# Reading nanobody variants against RecO

The target is the DNA repair protein RecO from Chloroflexota.

Target sequence: MSDPREYQTEAVVIKKTKLGEADSILTFFTPRLGKIQGFAKSLRKPKSKMAGHLELLTHSTVSFSRGRNLDTITGAQTIDAFIPLKNDLWLMSCGLYIIELVHQFTAEHQENYGLFQLMLETLTRLCQAENKELVLRYFELHLLESAGYRPQLRQCVACHKALEQTTNYFSPAAGGILCPDCNLNHPFSYPLSLNAQKVLRVLQNDDYSAADRVKIDAVLGREMENVIGGYLKYLLEKEVKSAAWLDTLREQRLQFKRNA

Starting nanobody, numbered sequentially: EVQLVESGGGLVQAGGSLRLSCAASGFTVSDSQMGWYRQAPGKQRVVVASISEVGTKGYANSVKGRFTISRDNAKNTVYLQMNSLKPEDTAVYYCARQGGSGSRGEVSWGQGTQVTVSS

Backbone model:
């Protein structure tokens, strides 16, 4: 089937790259076209009619004209600007973290409607939720599942026995929890409290409304952030082999710890 | 540069106690996952105790109830209290900084301290 010369899609702006004095290349995540790029001519000029509709973290209807190498953006109309995120430095940092993870864990042109819906729901929850820590941890676990990296949290990932109700160990390399005996020679693993294990299972397996009822104190929140963040970092290091990307994620994690 | 210096090893009779210390420099112990490992002659180095950045402690089944890991952040030092020692606890004990600094998840090791438990 040949693609139309012009097309329109919902999209969230997940990356902007300046090009020359006034132009930009934008990266979008879309419900049916996956991750796509478009060229925005004169976007940074004062008279641009599209500039406000194409800000980072903006959900818009975007129109394209196909080009030989790169499609041209011909129109944009905002659906949701997520203004509360953009009016709070910490929330903006959370939003930027979310779209960075979406960018890092997705391939161009690969449809993933479920992840698109998860991203929109997460940005909405950040605008509204009282427990923003829970919102981030829920997103991270479901992003991991969407990307094919769902961690094993119910049985030892090595011996496959049911986990006892005690401290166990999360291993990024093994992609799940190890019992103490299987952990004996795994120097890169995290001791994981029983309470953290229980909460991670709830976040992984329940819908958000059920998960939202879980209370997460500051110590538990940091424990979960460190374990999930360590897994995300491990996966990006293995897949990308780029120190620059890992440094960016570490800085974003440290920002969340300072602001939480 | 990261340095870990263990002390407190020695010869002790079965049933006795020892306290190992690990003085750290080049990083803050409370910002890292820290652990104690041991290696008996001809055997693999295995974890006996670990403590996470948030203070979650884990123990090998063979030492639960007998060993306690702790840290003193003011002294940048990690401890292993070993009680009710058994001959099978005889090993070189190593302090380790676990988990990644930077992008590689490297483990930093001390030089080790010998613990010998006589029957």

All structures and binding outcomes here are computational predictions, and none has been measured.

## 1. E53P and V54A

In the binder's CDR2 loop, Glu53 grazes target Asn226, while Val54 rests against target Arg222 and Glu223. What do E53P and V54A do?

Result: The pair is predicted to impair binding severely, leaving no reliable pose. Alanine may lose valine's packing, or proline may distort the loop. The starting design remains the reference, the design that each variant builds on and is compared with.

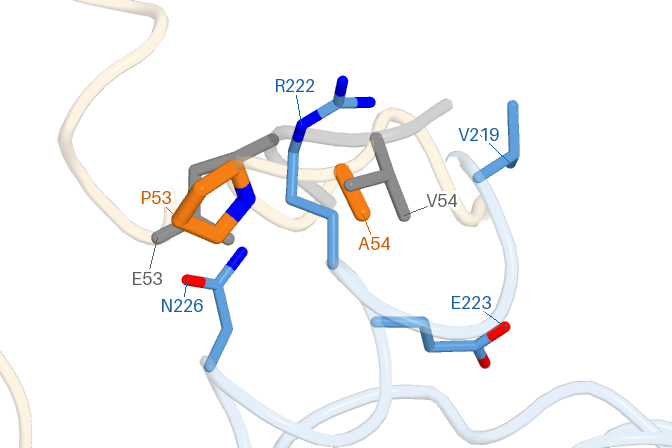
V54A and E53P near target Arg222, Glu223 and Asn226, with old side chains gray, new ones orange and target residues blue. Each close-up shows one of several predicted models, with close polar atoms joined by dashes; the discussion ignores those that don't recur across predictions.

## 2. K57Y and S103I

Binder Lys57 in CDR2 lightly touches target Thr167, and Ser103 in CDR3 has no steady partner. How do the more hydrophobic K57Y and S103I fare?

Result: They are predicted to impair binding greatly and are dropped. The binder cannot be placed with confidence, so contacts do not explain the loss.

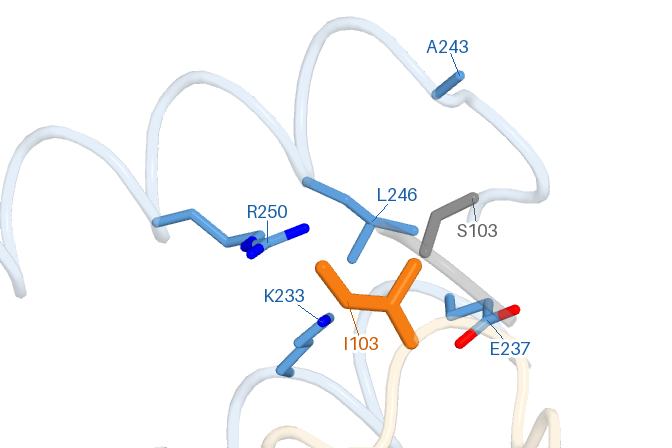
S103I laid onto the reference pose, near target Lys233 and Glu237.

## 3. G58N and S103Y

Binder Gly58 in CDR2 skims target Thr167, Tyr169 and Pro191, while binder Ser103 lacks a lasting contact. What follows from G58N and S103Y?

Result: This variant is predicted to impair binding sharply, with no dependable pose, and the reference stays. Position 58 may lack room for a side chain, though the tyrosine could also be responsible.

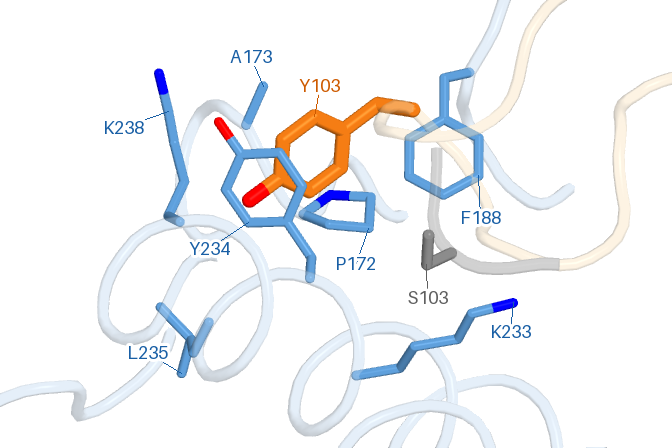
S103Y laid onto the reference pose, near target Phe188, Lys233 and Tyr234.

## 4. E53D and K57T

Binder Glu53 and Lys57 only brush target Asn226 and Thr167, respectively. What happens when E53D and K57T shorten both side chains?

Result: The changes are predicted to improve binding, and both enter the reference. Asp53 hydrogen-bonds to target Asn226, whose amide suits a carboxylate partner, and Thr57 lightly touches target Thr167 and Pro191. The bond may help, as may threonine's compact shape, but their effects cannot be separated.

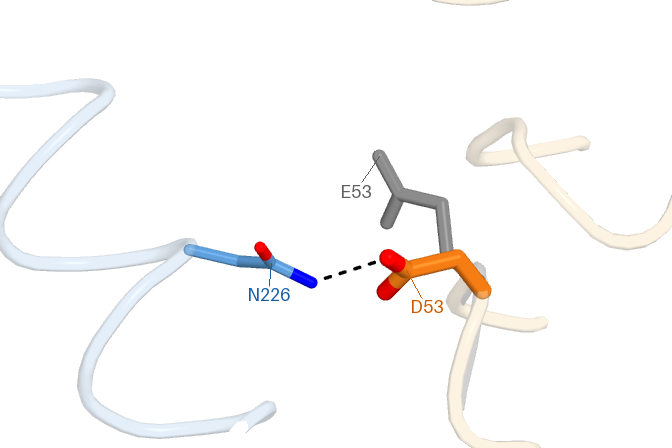
E53D beside target Asn226.

## 5. V54A and S101Y

Binder Val54 lies against target Arg222 and Glu223, and Ser101 in CDR3 just reaches target Gly229, Gly230 and Lys233. What if V54A shrinks one while S101Y enlarges the other?

Result: Together they are predicted to impair binding heavily, and neither is kept. No trustworthy pose emerges. A second setback involving V54A suggests that valine's packing against the target helix matters, although alanine is never tried alone.

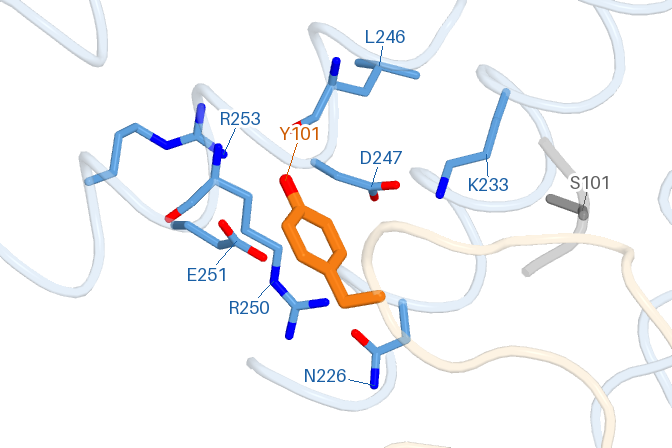
S101Y laid onto the reference pose, near target Asn226, Lys233 and Arg250.

## 6. G58L and G100L

Binder Gly58 sits lightly against target Thr167, Tyr169 and Pro191, while Gly100 in CDR3 has no stable contact. How does the interface respond to G58L and G100L?

Result: The leucines are predicted to impair binding severely and are discarded. The pose is uncertain, but crowding at position 58 would fit both this variant and the one carrying asparagine there.

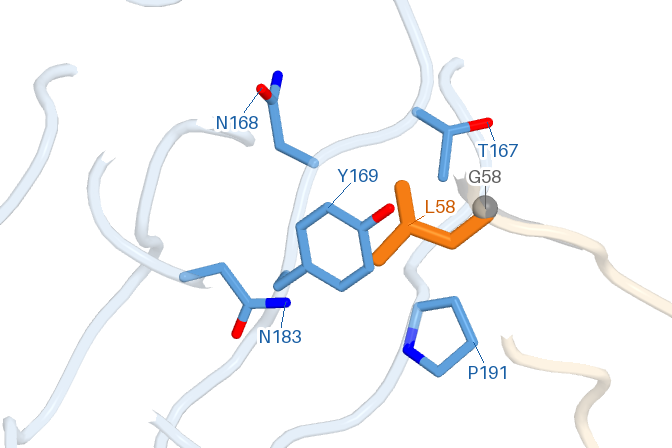
G58L laid onto the reference pose, near target Thr167, Tyr169 and Pro191.

## 7. G58L and S101D

Binder Gly58 borders target Thr167, Tyr169 and Pro191, and binder Ser101 grazes target Gly229, Gly230 and Lys233. What does G58L do when paired with the acidic S101D?

Result: This pairing is also predicted to impair binding greatly, with no convincing placement, so the reference holds. Any attraction between aspartate and target Lys233 appears insufficient, and replacing Gly58 is again the common suspect.

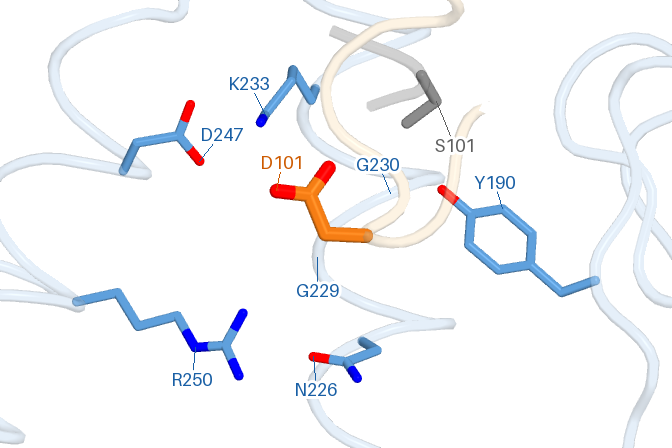
S101D laid onto the reference pose, near target Gly229, Gly230 and Lys233.

## 8. T56L and S101K

Binder Thr56 in CDR2 nestles against target Pro191, Leu192 and Ser193 and hydrogen-bonds to Glu223. Binder Ser101 skims the patch around target Lys233. What comes of T56L and S101K?

Result: The variant is predicted to impair binding sharply, has no reliable pose and is set aside. Leucine lacks threonine's hydrogen-bonding hydroxyl, and lysine may repel target Lys233. Either could contribute.

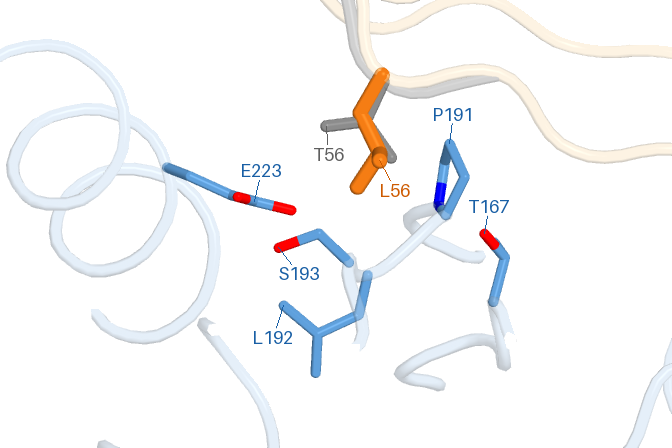
T56L laid onto the reference pose, near target Pro191, Ser193 and Glu223.

## 9. T56M and G100R

Binder Thr56 contacts target Pro191 through Ser193 and bonds to Glu223, whereas binder Gly100 has no regular partner. How do the long, flexible side chains of T56M and G100R fare?

Result: They are predicted to impair binding heavily and are not carried forward. With the pose unresolved, losing threonine's small, polar fit is a plausible cause, though arginine may add its own cost.

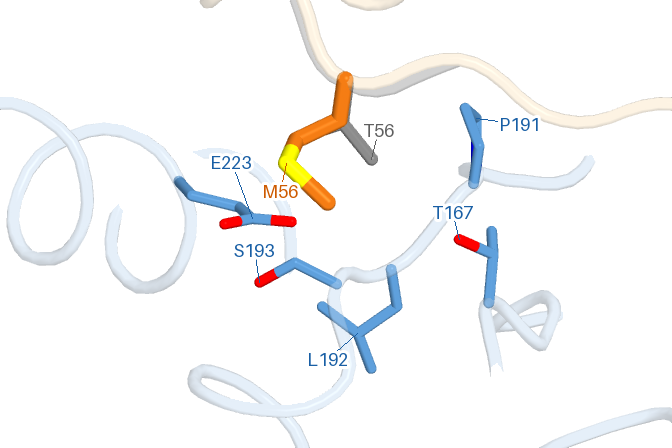
T56M laid onto the reference pose, near target Pro191, Leu192 and Glu223.

## 10. G99Q and G100M

Neither Gly99 nor Gly100 in the binder's CDR3 touches the target consistently. What happens when G99Q and G100M give them side chains?

Result: The pair is predicted to improve binding, and this variant becomes the reference. Met100 packs against target Phe188, which Gln99 also brushes, and binder Ser103 now rests on target Tyr234 and Glu237. Methionine's pliable, nonpolar chain suits an aromatic ring, and replacing two glycines may steady the loop. Neither change can be credited alone.

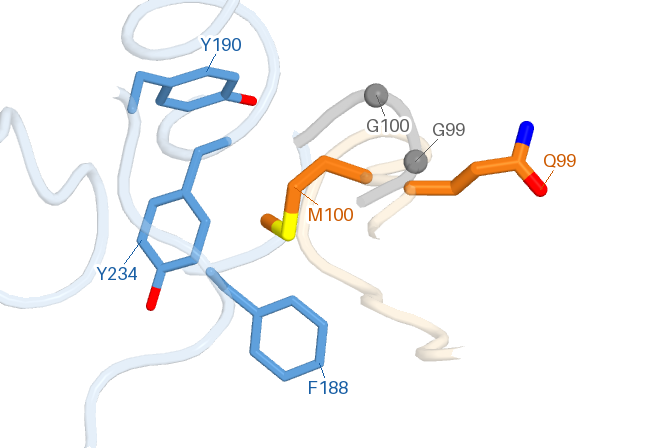
G100M and G99Q near target Phe188, Tyr190 and Tyr234.

## 11. D53E and G105P

Binder Asp53 hydrogen-bonds to target Asn226, and Gly105 in CDR3 grazes target Phe188. What is the effect of D53E, which restores glutamate, together with G105P?

Result: These changes are predicted to improve binding, and both join the reference. Glu53 keeps the bond to Asn226, while Pro105 settles against target Pro187 and Phe188. Binder Gln33 and Thr56 gain packing with target Pro191 and Glu223, respectively, while binder Ser50 and Val107 lose theirs with Pro191 and Phe188. Proline may add nonpolar contact and stiffen CDR3, but its contribution is not isolated.

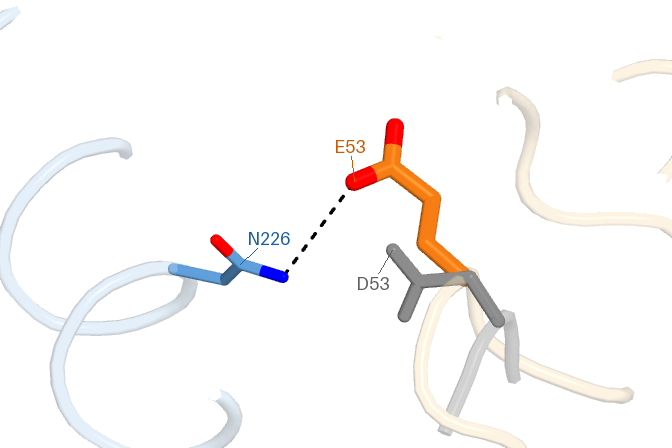
D53E beside target Asn226.

## 12. T56M and G102Y

Binder Thr56 fits against target Pro191 through Ser193 and both packs and hydrogen-bonds with Glu223. Gly102 in CDR3 skims target Lys233, Tyr234 and Glu237. What do T56M and G102Y do here?

Result: They are predicted to impair binding greatly, and the reference is unchanged. Met56 retains some packing but loses target Leu192 and the hydrogen bond to Glu223. Binder Gln33 loses its packing with target Pro191, and binder Thr57 its backbone bond to target Thr167.

There are gains too: the Tyr102 backbone bonds to target Glu237, binder Ser103 bonds to the backbone of target Tyr234, and binder Val54 meets target Asn226. The disruption around position 56 probably outweighs them.

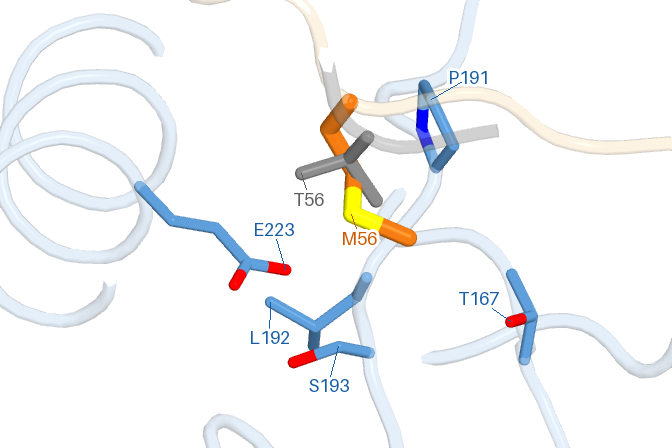
T56M near target Thr167, Pro191, Leu192, Ser193 and Glu223.

## 13. S52R and T57Q

In the binder's CDR2, Ser52 leans on target Pro191, and the Thr57 backbone hydrogen-bonds to target Thr167. What follows when S52R and T57Q lengthen both side chains?

Result: The variant is predicted to impair binding severely and is dropped. No dependable pose is found. Arginine may be too bulky beside Pro191, or glutamine may support the local backbone less well than threonine.

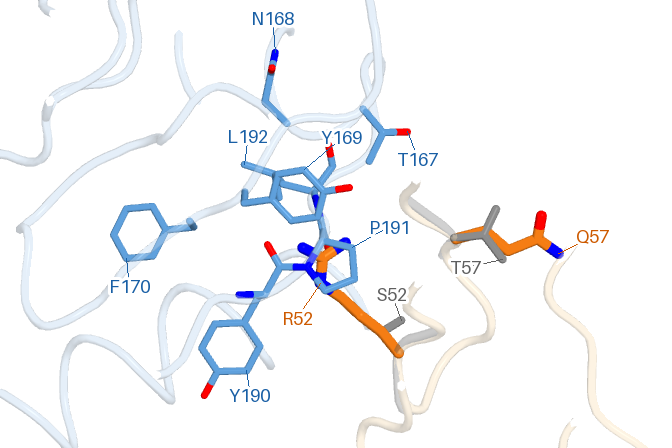
S52R and T57Q laid onto the reference pose, near target Thr167, Tyr169 and Pro191.

## 14. T56H and G58L

Binder Thr56 engages target Pro191 through Ser193 and Glu223, while binder Gly58 brushes target Thr167, Tyr169 and Pro191. How does the polar T56H fare alongside G58L?

Result: The combination is predicted to impair binding sharply, leaving the pose uncertain, and the reference stands. Histidine can form hydrogen bonds, but its ring may not fit threonine's space. Leucine at position 58 could equally explain the loss.

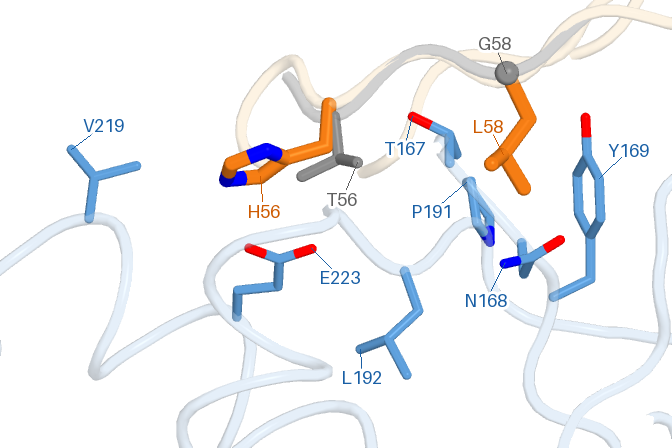
T56H and G58L laid onto the reference pose, near target Tyr169, Pro191 and Glu223.

## What the predictions favor

Variant 11 is the best overall and is predicted to bind far better than the start. It carries K57T, G99Q, G100M and G105P, with position 53 back at glutamate.

Final sequence: EVQLVESGGGLVQAGGSLRLSCAASGFTVSDSQMGWYRQAPGKQRVVVASISEVGTTGYANSVKGRFTISRDNAKNTVYLQMNSLKPEDTAVYYCARQQMSGSRPEVSWGQGTQVTVSS

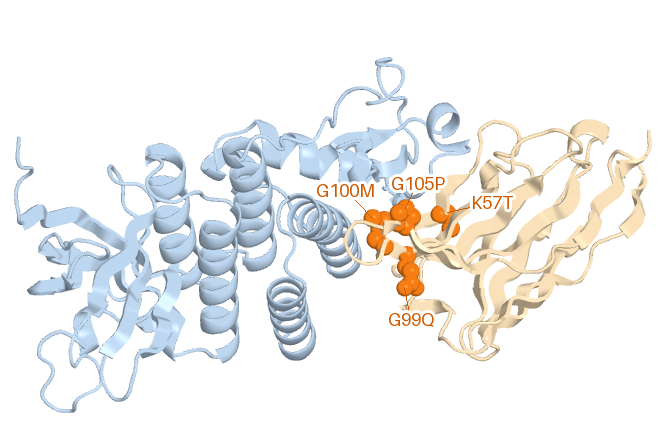
The final complex, with the target pale blue, the binder pale orange and side chains that differ from the start as orange spheres.

In CDR2, the predictions favor compact residues around target Pro191: Ser52, Thr56, Thr57 and Gly58. Binder Thr56 combines packing with a hydrogen bond to target Glu223, and binder Val54 covers target Arg222 and Glu223. Either acidic residue at binder position 53 can bond to target Asn226, while the backbones of binder Thr57 and Tyr59 bond to target Thr167 and Tyr169.

In CDR3, they favor nonpolar contact with target Pro187, Phe188 and Tyr234, supplied by Met100 and Pro105, with further packing from Gln98 and Ser103.

Several unchanged binder residues complete the modelled interface, though their preferences are untested. Val46 and Val47 cover target Leu184, while the polar Gln33, Gln44, Asn61 and Lys64 bond to target Ser189, Asn185, Asp181 and Thr166, respectively.

The predictions disfavor larger residues at binder positions 56 and 58, alanine at 54 and, on thinner evidence, arginine at 52. Every replacement of Ser101 or Ser103 also fares poorly, but always beside a CDR2 change. Because all changes come in pairs, these preferences are inferences, and the best supported is to keep Thr56 and Gly58.